# A nanobody against a DUF86 domain-containing protein

One glutamate stood out on our target, a DUF86 domain-containing protein. From its place on a helix, it met the starting nanobody through a salt bridge, a hydrogen bond and packing against an aromatic ring. Around it lay a mixture of oily and polar side chains, on helices and a short loop. Every structure and binding effect you will meet here was computed, and none was checked by experiment.

Here is the target: MKSRLGDKVRLLHIKEAIIEVLSYVDGVNFEAFEANSMIYNASIRQLEVIGEASNRLSEELRKQYPNIPWRQIVGLRNMLIHEYFGVDINIVWDVIRNELPPLLITINEMIDLLEEE

And here is the starting nanobody: QVQLQESGGGLVQPGSSLRLSCAASLFMFDFRAMHWVRQAPGKGPEWVSIISGDGDKINYATSVKGRFSISRDNPSKTLYLQMNSLRPEDSAVYYCARSALWNDLTNSVDAVDYRGQGTQVTVSS

Computed backbone of the complex, before any changes:
Amino acid sequence: MKSRLGDKVRLLHIKEAIIEVLSYVDGVNFEAFEANSMIYNASIRQLEVIGEASNRLSEELRKQYPNIPWRQIVGLRNMLIHEYFGVDINIVWDVIRNELPPLLITINEMIDLLEEE
Amino acid sequence: QVQLQESGGGLVQPGSSLRLSCAASLFMFDFRAMHWVRQAPGKGPEWVSIISGDGDKINYATSVKGRFSISRDNPSKTLYLQMNSLRPEDSAVYYCARSALWNDLTNSVDAVDYRGQGTQVTVSS
């Protein structure tokens, strides 16, 4: 099935984007993050990459991981950015600090399982 | 950090209804299954209800099934508990709580990582 082959590439893109965002905030507290538009704008860009790559994962693969909030991850940029209110910096920070690390663990497990086949 | 603020409690007569609300902020509300938990005087915490992040999977403790209804409004980041046919044994502090893992639907107080300060419900005979 073509979905399995394309899924590995998309998972690798998700993994790389997560690692990149985590590197942006390494040693950065929330006060510094909020004050630095280069950091949080770069972070939001990587969250968009994560969402787009997640959108291109096969339905078969996503059904194997039903506890992952795939619909919300795919729509993440739209949930974080408001036309009139701008970026919700507190929510962006929470996603990076609390949601991406456990997601990275699961993404690595998914990659490992595909390599076994 | 994660904020959960409950409201809507009060003193009511048996058979009455109340609607509890919980305002969530500073986390991705949509990512998380949400719970109601209650604690009566002299008892440990009791799990009441859970709703998945999308709202499509719901469970209740047997003691409240058919009388209570959980719901959520993701745009407003608000969790609700409609409590009908209230009984004196429903008297407790009610807490809004967040699942520790995304859409983990475990029916247990042990599956939560944050809860609010609670709202008092008193059903007086």

Residues were numbered sequentially along each chain, without an antibody scheme, which made that glutamate Glu99. Each mutant was built on the running best and compared with it, beginning with the starting design.

## The hydrophobic contacts of CDR1 and CDR3

Let us begin with Phe31Trp. The binder's Phe31, in CDR1, lay against the target's Pro69, Gln72, Ile73, Leu76 and Glu99. The substitution was predicted to be tolerated, with no clear gain, so the running best kept phenylalanine. Tryptophan touched the same residues, and the binder's Asp30 picked up packing against the target's Gln72. Apparently there was room for a larger ring, but little more for it to do.

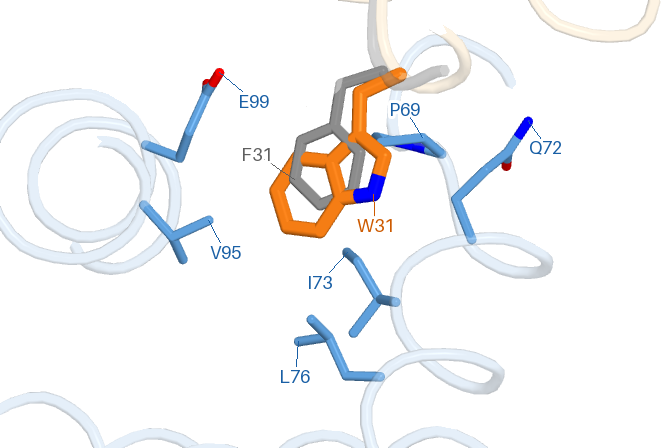
Phe31Trp beside Pro69, Gln72, Ile73 and Leu76, with the old side chain in gray, the new one in orange and these target residues in blue. Only one of the repeated predictions is pictured each time, with dashes for its possible hydrogen bonds; a bond that most other predictions lack is treated as absent in the text.

Nearby, Met28Phe replaced a methionine that rested among the target's Leu76, Met79, Ile91 and Val95, with a backbone hydrogen bond to Asp94. Predicted affinity fell sharply. The mutant could not be placed reliably on the target, so its contacts were unknown. A flexible methionine may have fitted between those helical side chains in a way that a rigid ring could not.

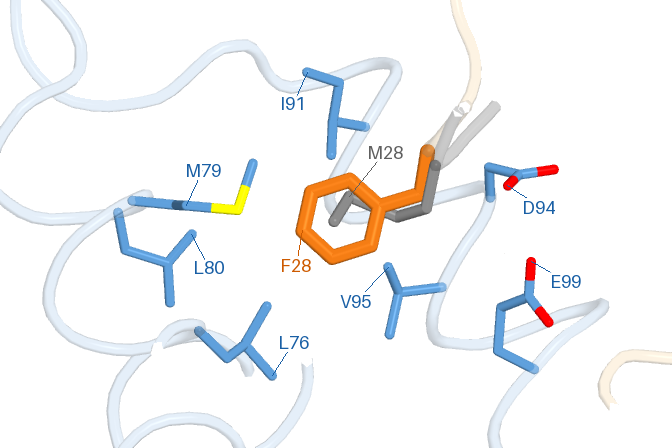
Met28Phe among the target's Leu76, Met79, Ile91, Asp94 and Val95.

Over in CDR3 came Trp102Asn. This tryptophan covered the target's Asn67, Ile68, Pro69, Pro102 and Leu103, and hydrogen-bonded to Glu99. Predicted binding was weaker, and the modeled arrangement became uncertain. Asparagine can also donate a hydrogen bond, but it presumably could not replace the broad surface of the indole.

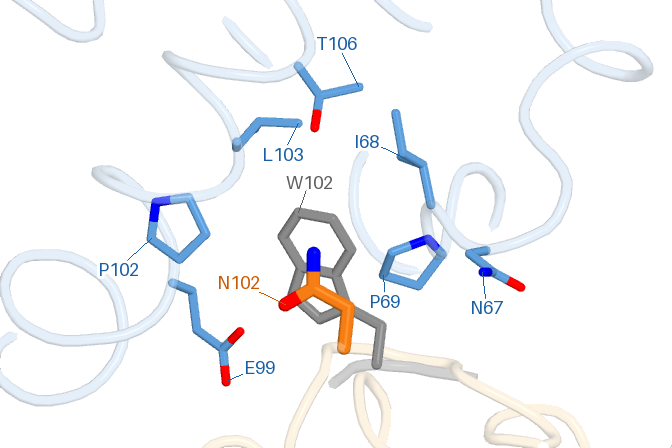
Trp102Asn with the target's Ile68, Pro69, Glu99, Pro102 and Leu103.

Phe31Val put a short, branched side chain where the ring had met the target's Pro69, Ile73, Leu76 and their neighbors. It was predicted to be severely damaging. No trustworthy complex emerged, but the comparison with tryptophan suggested that being hydrophobic was insufficient here without reach or a flat face.

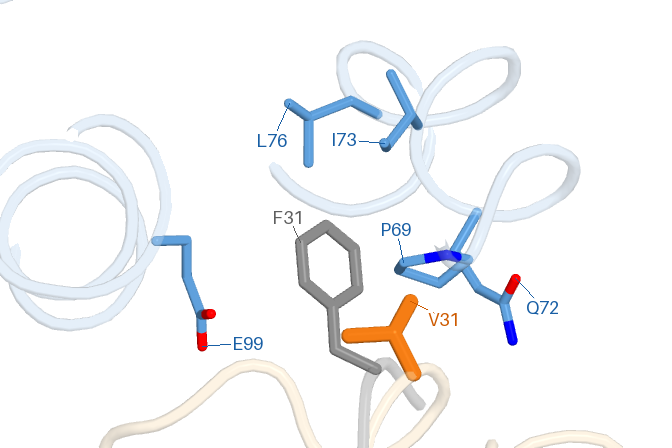
Phe31Val laid onto the earlier design's pose, near the target's Pro69, Gln72, Ile73 and Leu76.

Now consider Asn103Asp, in CDR3. The binder's asparagine leaned on the target's Asn67, and their backbones shared a hydrogen bond. Predicted binding was far weaker, with no dependable geometry to inspect. Aspartate has nearly the same shape and the same backbone, so the likely cause was its negative charge or the loss of the side-chain amide.

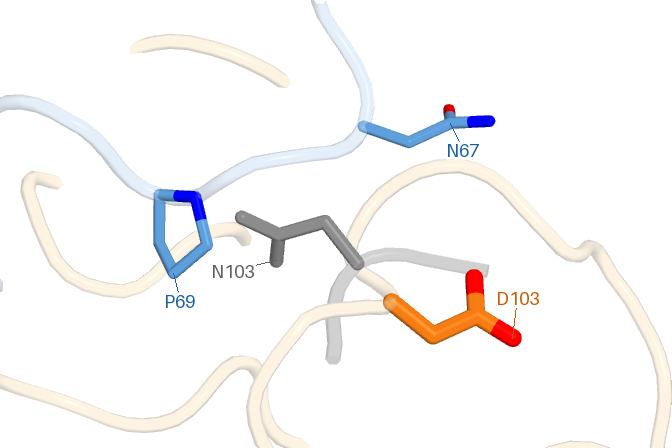
Asn103Asp next to the target's Asn67 and Pro69.

With Phe31Asn, a small polar amide took the place of the ring that lay across the target's Pro69, Ile73 and Leu76. Predicted affinity fell steeply, and the binder's position was left in doubt. Taken with valine and tryptophan, this pointed to a need for a large aromatic side chain at position 31.

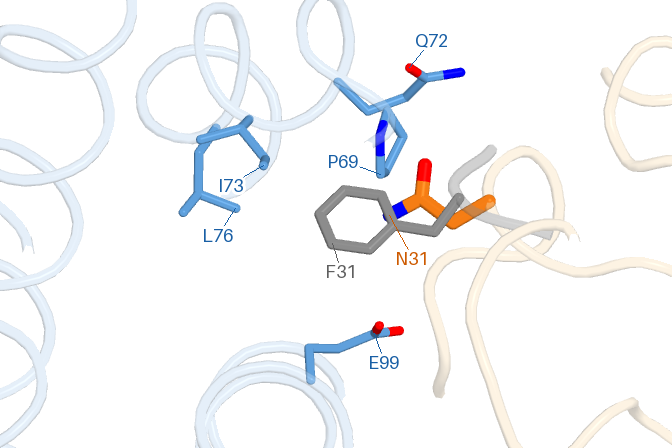
Phe31Asn facing the target's Pro69, Gln72, Ile73, Leu76 and Glu99.

## Along the CDR1 loop

Phe27Tyr added a hydroxyl to a binder ring that only grazed the target's Ile91 and Asp94. The predicted damage was large, and no clear binding mode remained. Such faint contacts did not explain the result. Perhaps the phenylalanine supported the shape of CDR1 from a spot that could not accommodate a polar group.

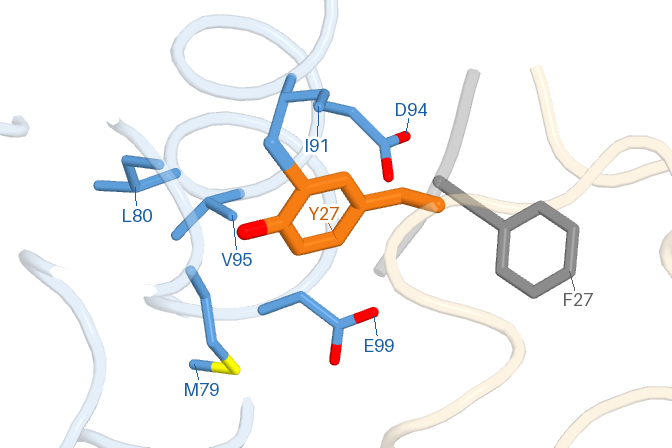
Phe27Tyr with the target's Ile91, Asp94 and Val95.

Next was Asp30Tyr. The binder's aspartate touched the target's Met79 and made a backbone hydrogen bond to Gln72. Predicted binding became much weaker. The modeled complex was too uncertain to read, although crowding by the bulky ring was one possibility.

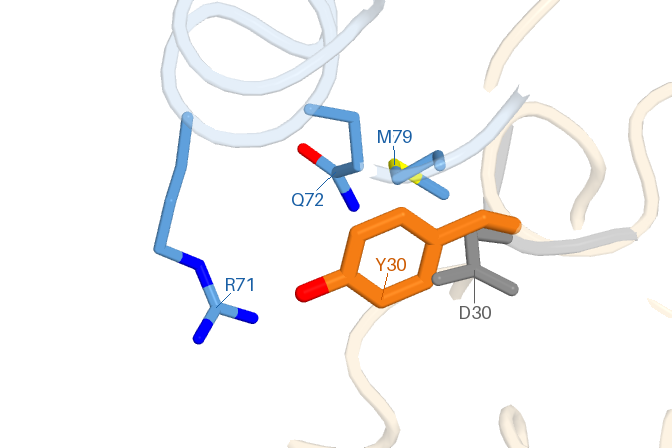
Asp30Tyr near the target's Arg71, Gln72 and Met79.

Asp30Gln offered a neutral, flexible side chain at that same spot beside the target's Gln72 and Met79. Here too predicted affinity fell a long way, without a settled placement. Since both replacements fared badly, ring bulk could hardly be the whole story. The aspartate's charge or short length probably mattered, possibly for holding the loop's turn.

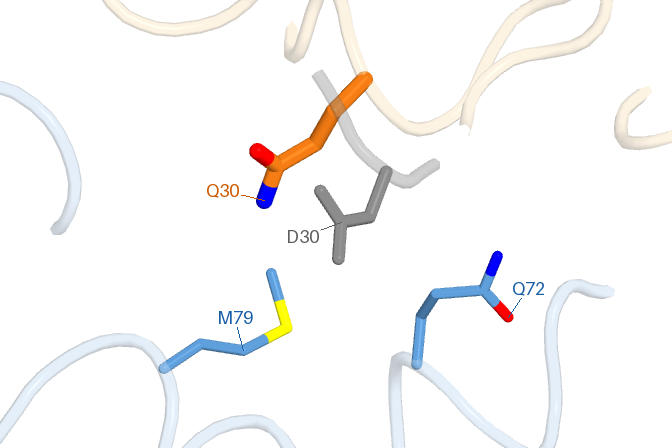
Asp30Gln alongside the target's Gln72 and Met79.

## Around the rim of the interface

Leu101Gly removed a CDR3 side chain that had no lasting contact with the target. Predicted binding was stronger, and this mutant became the running best. Glycine made no lasting contact either, so the interface gave no direct explanation. Its backbone freedom may have helped the binder's neighboring Trp102 and Asn103 settle against the target.

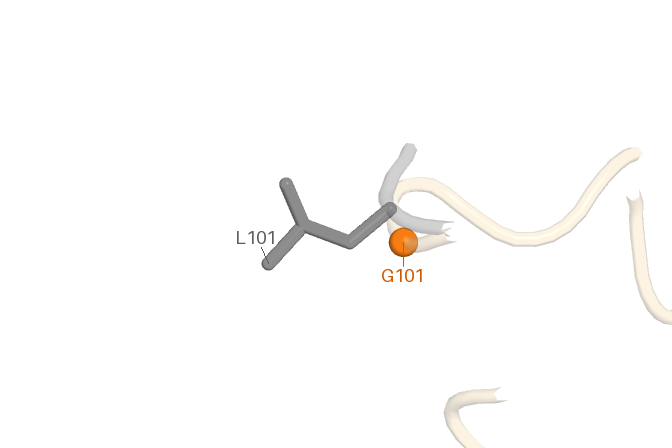
Leu101Gly, with no target residue close enough to be drawn.

With Gly101 carried forward, Arg32His changed the CDR1 arginine that formed a salt bridge with the target's Glu99. The substitution was predicted to be highly damaging, and the binder found no convincing orientation. Histidine is shorter and mostly uncharged at neutral pH, so it probably could not maintain the pairing.

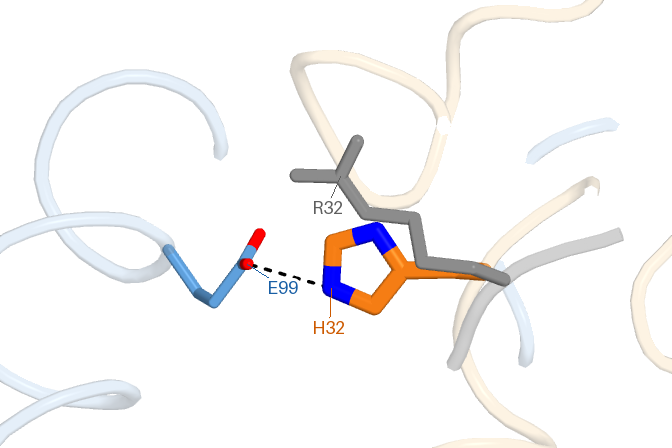
Arg32His opposite the target's Glu99.

At the other end of CDR1, Leu26Ser shortened a side chain that lay against the target's Asn90. Predicted affinity fell heavily, and the new contacts could not be assigned with confidence. Leucine may have supplied useful cover at this edge, or braced its own loop, in a way that a small polar serine could not.

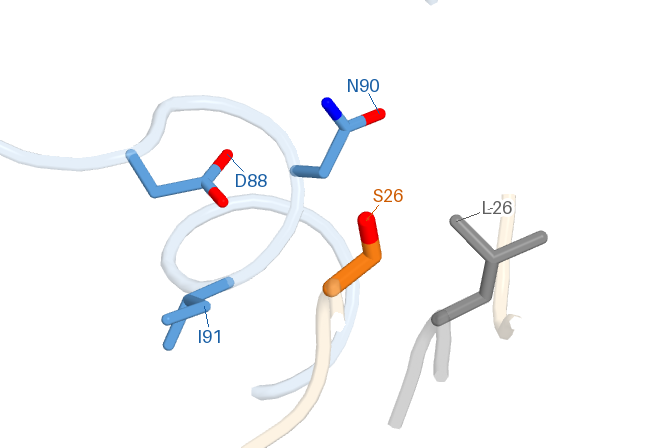
Leu26Ser near the target's Asp88, Asn90 and Ile91.

That brings us to CDR2 and Gly53Ile, where the binder's glycine just brushed the target's Gln72. Predicted affinity rose, and Ile53 joined Gly101 in the running best. The isoleucine nestled against the target's Pro69 and Gln72, while the binder's Asp30 lost its backbone hydrogen bond to Gln72. The added packing seemed to outweigh that loss, plausibly by filling space that glycine had left empty.

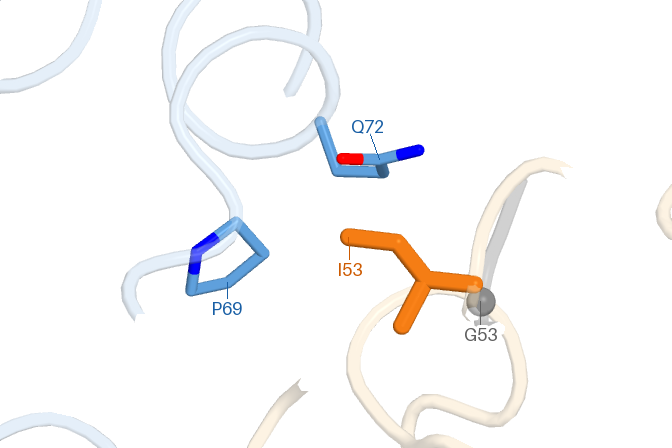
Gly53Ile beside the target's Pro69 and Gln72.

## The target's Glu99 and the binder's CDR3

Arg32Ser put a small hydroxyl side chain in place of the arginine paired with the target's Glu99. Predicted binding was far weaker than for the running best. Serine had no persistent contact with the target, and the salt bridge was gone. Together with histidine, this suggested that the position needed both length and positive charge.

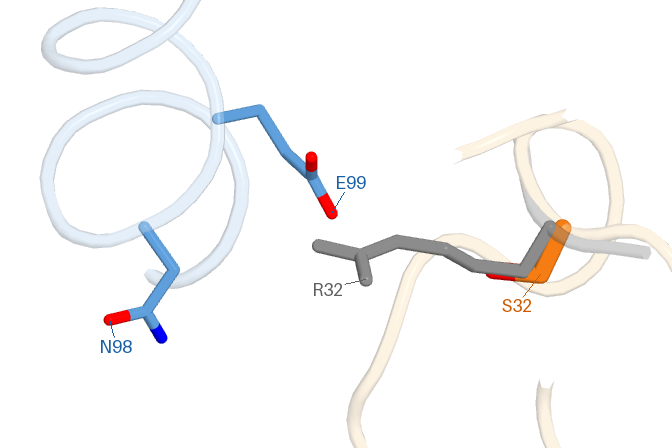
Arg32Ser with the target's Asn98 and Glu99.

Asn107Pro altered a CDR3 residue that did not consistently touch the target. It was predicted to be advantageous, and the running best took on Pro107. The proline also stayed out of steady contact, leaving the gain unexplained by the interface. Because proline restricts the backbone, it may have favored a loop shape suited to binding.

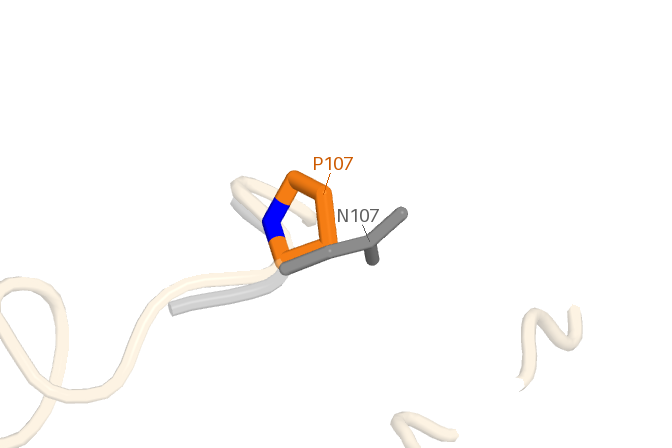
Asn107Pro, with no target residue within drawing range.

Trp102Arg exchanged the binder's indole for a long, positively charged side chain. In the running best, the tryptophan lay on the target's Ile68, Pro69, Pro102 and Leu103 and hydrogen-bonded to Glu99. Predicted affinity fell greatly, so tryptophan stayed. Arginine kept only the contact with Leu103 and formed no salt bridge with Glu99. As with asparagine, the likely problem was the loss of a broad ring over a largely nonpolar patch.

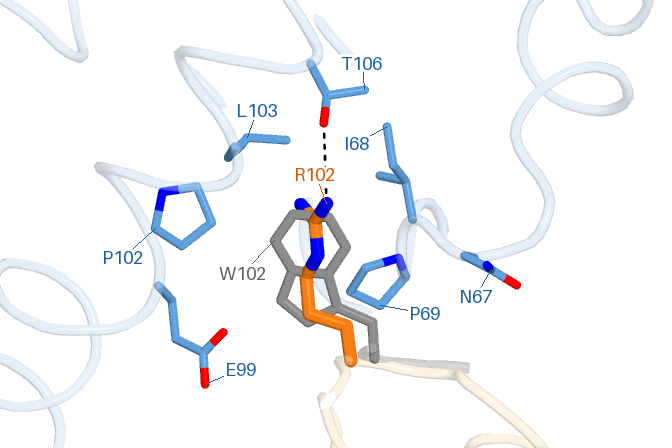
Trp102Arg among the target's Ile68, Pro69, Glu99, Pro102 and Leu103.

## The interface as a whole

The best design of the series was Gly53Ile + Leu101Gly + Asn107Pro, and its predicted binding was far stronger than that of the start. Its interface was modeled with confidence.

Its sequence was: QVQLQESGGGLVQPGSSLRLSCAASLFMFDFRAMHWVRQAPGKGPEWVSIISIDGDKINYATSVKGRFSISRDNPSKTLYLQMNSLRPEDSAVYYCARSAGWNDLTPSVDAVDYRGQGTQVTVSS

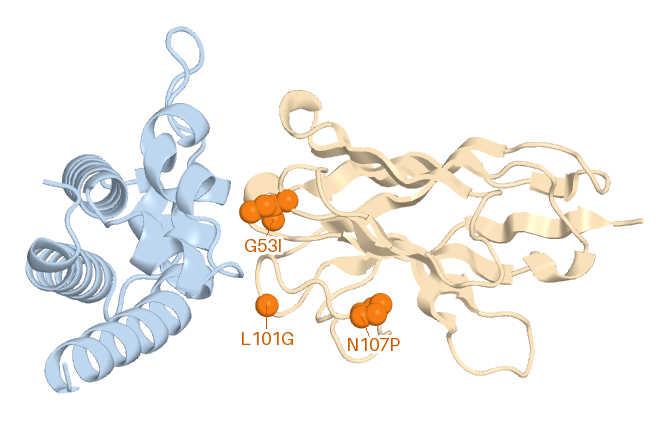
The whole final complex, with the target in pale blue, the binder in pale orange and the side chains that differ from the start as orange spheres.

So what did this target want from a binder? The predictions favored large aromatic side chains around the target's Pro69 and Glu99: phenylalanine or tryptophan at binder position 31, and tryptophan at 102. They favored a flexible methionine at 28 for the hydrophobic patch around the target's Leu76 and Val95, and a long, positive arginine at 32 to pair with Glu99.

Around that core, they preferred the binder's Leu26, Phe27, Asp30 and Asn103 to the replacements tried, and a hydrophobic isoleucine to glycine at 53. The binder's Asp54 kept a salt bridge to the target's Arg71 and a hydrogen bond to Gln72, although no mutant tested its importance. Away from direct contact, glycine at 101 and proline at 107 were favored, perhaps for the shape they gave CDR3.

The predictions argued against shrinking the central rings, replacing the methionine with a rigid ring, breaking the salt bridge to Glu99, or changing the charge at binder positions 30 and 103. They also urged care with substitutions that look conservative, since an added hydroxyl at 27 and an amide turned acid at 103 each carried a large predicted cost.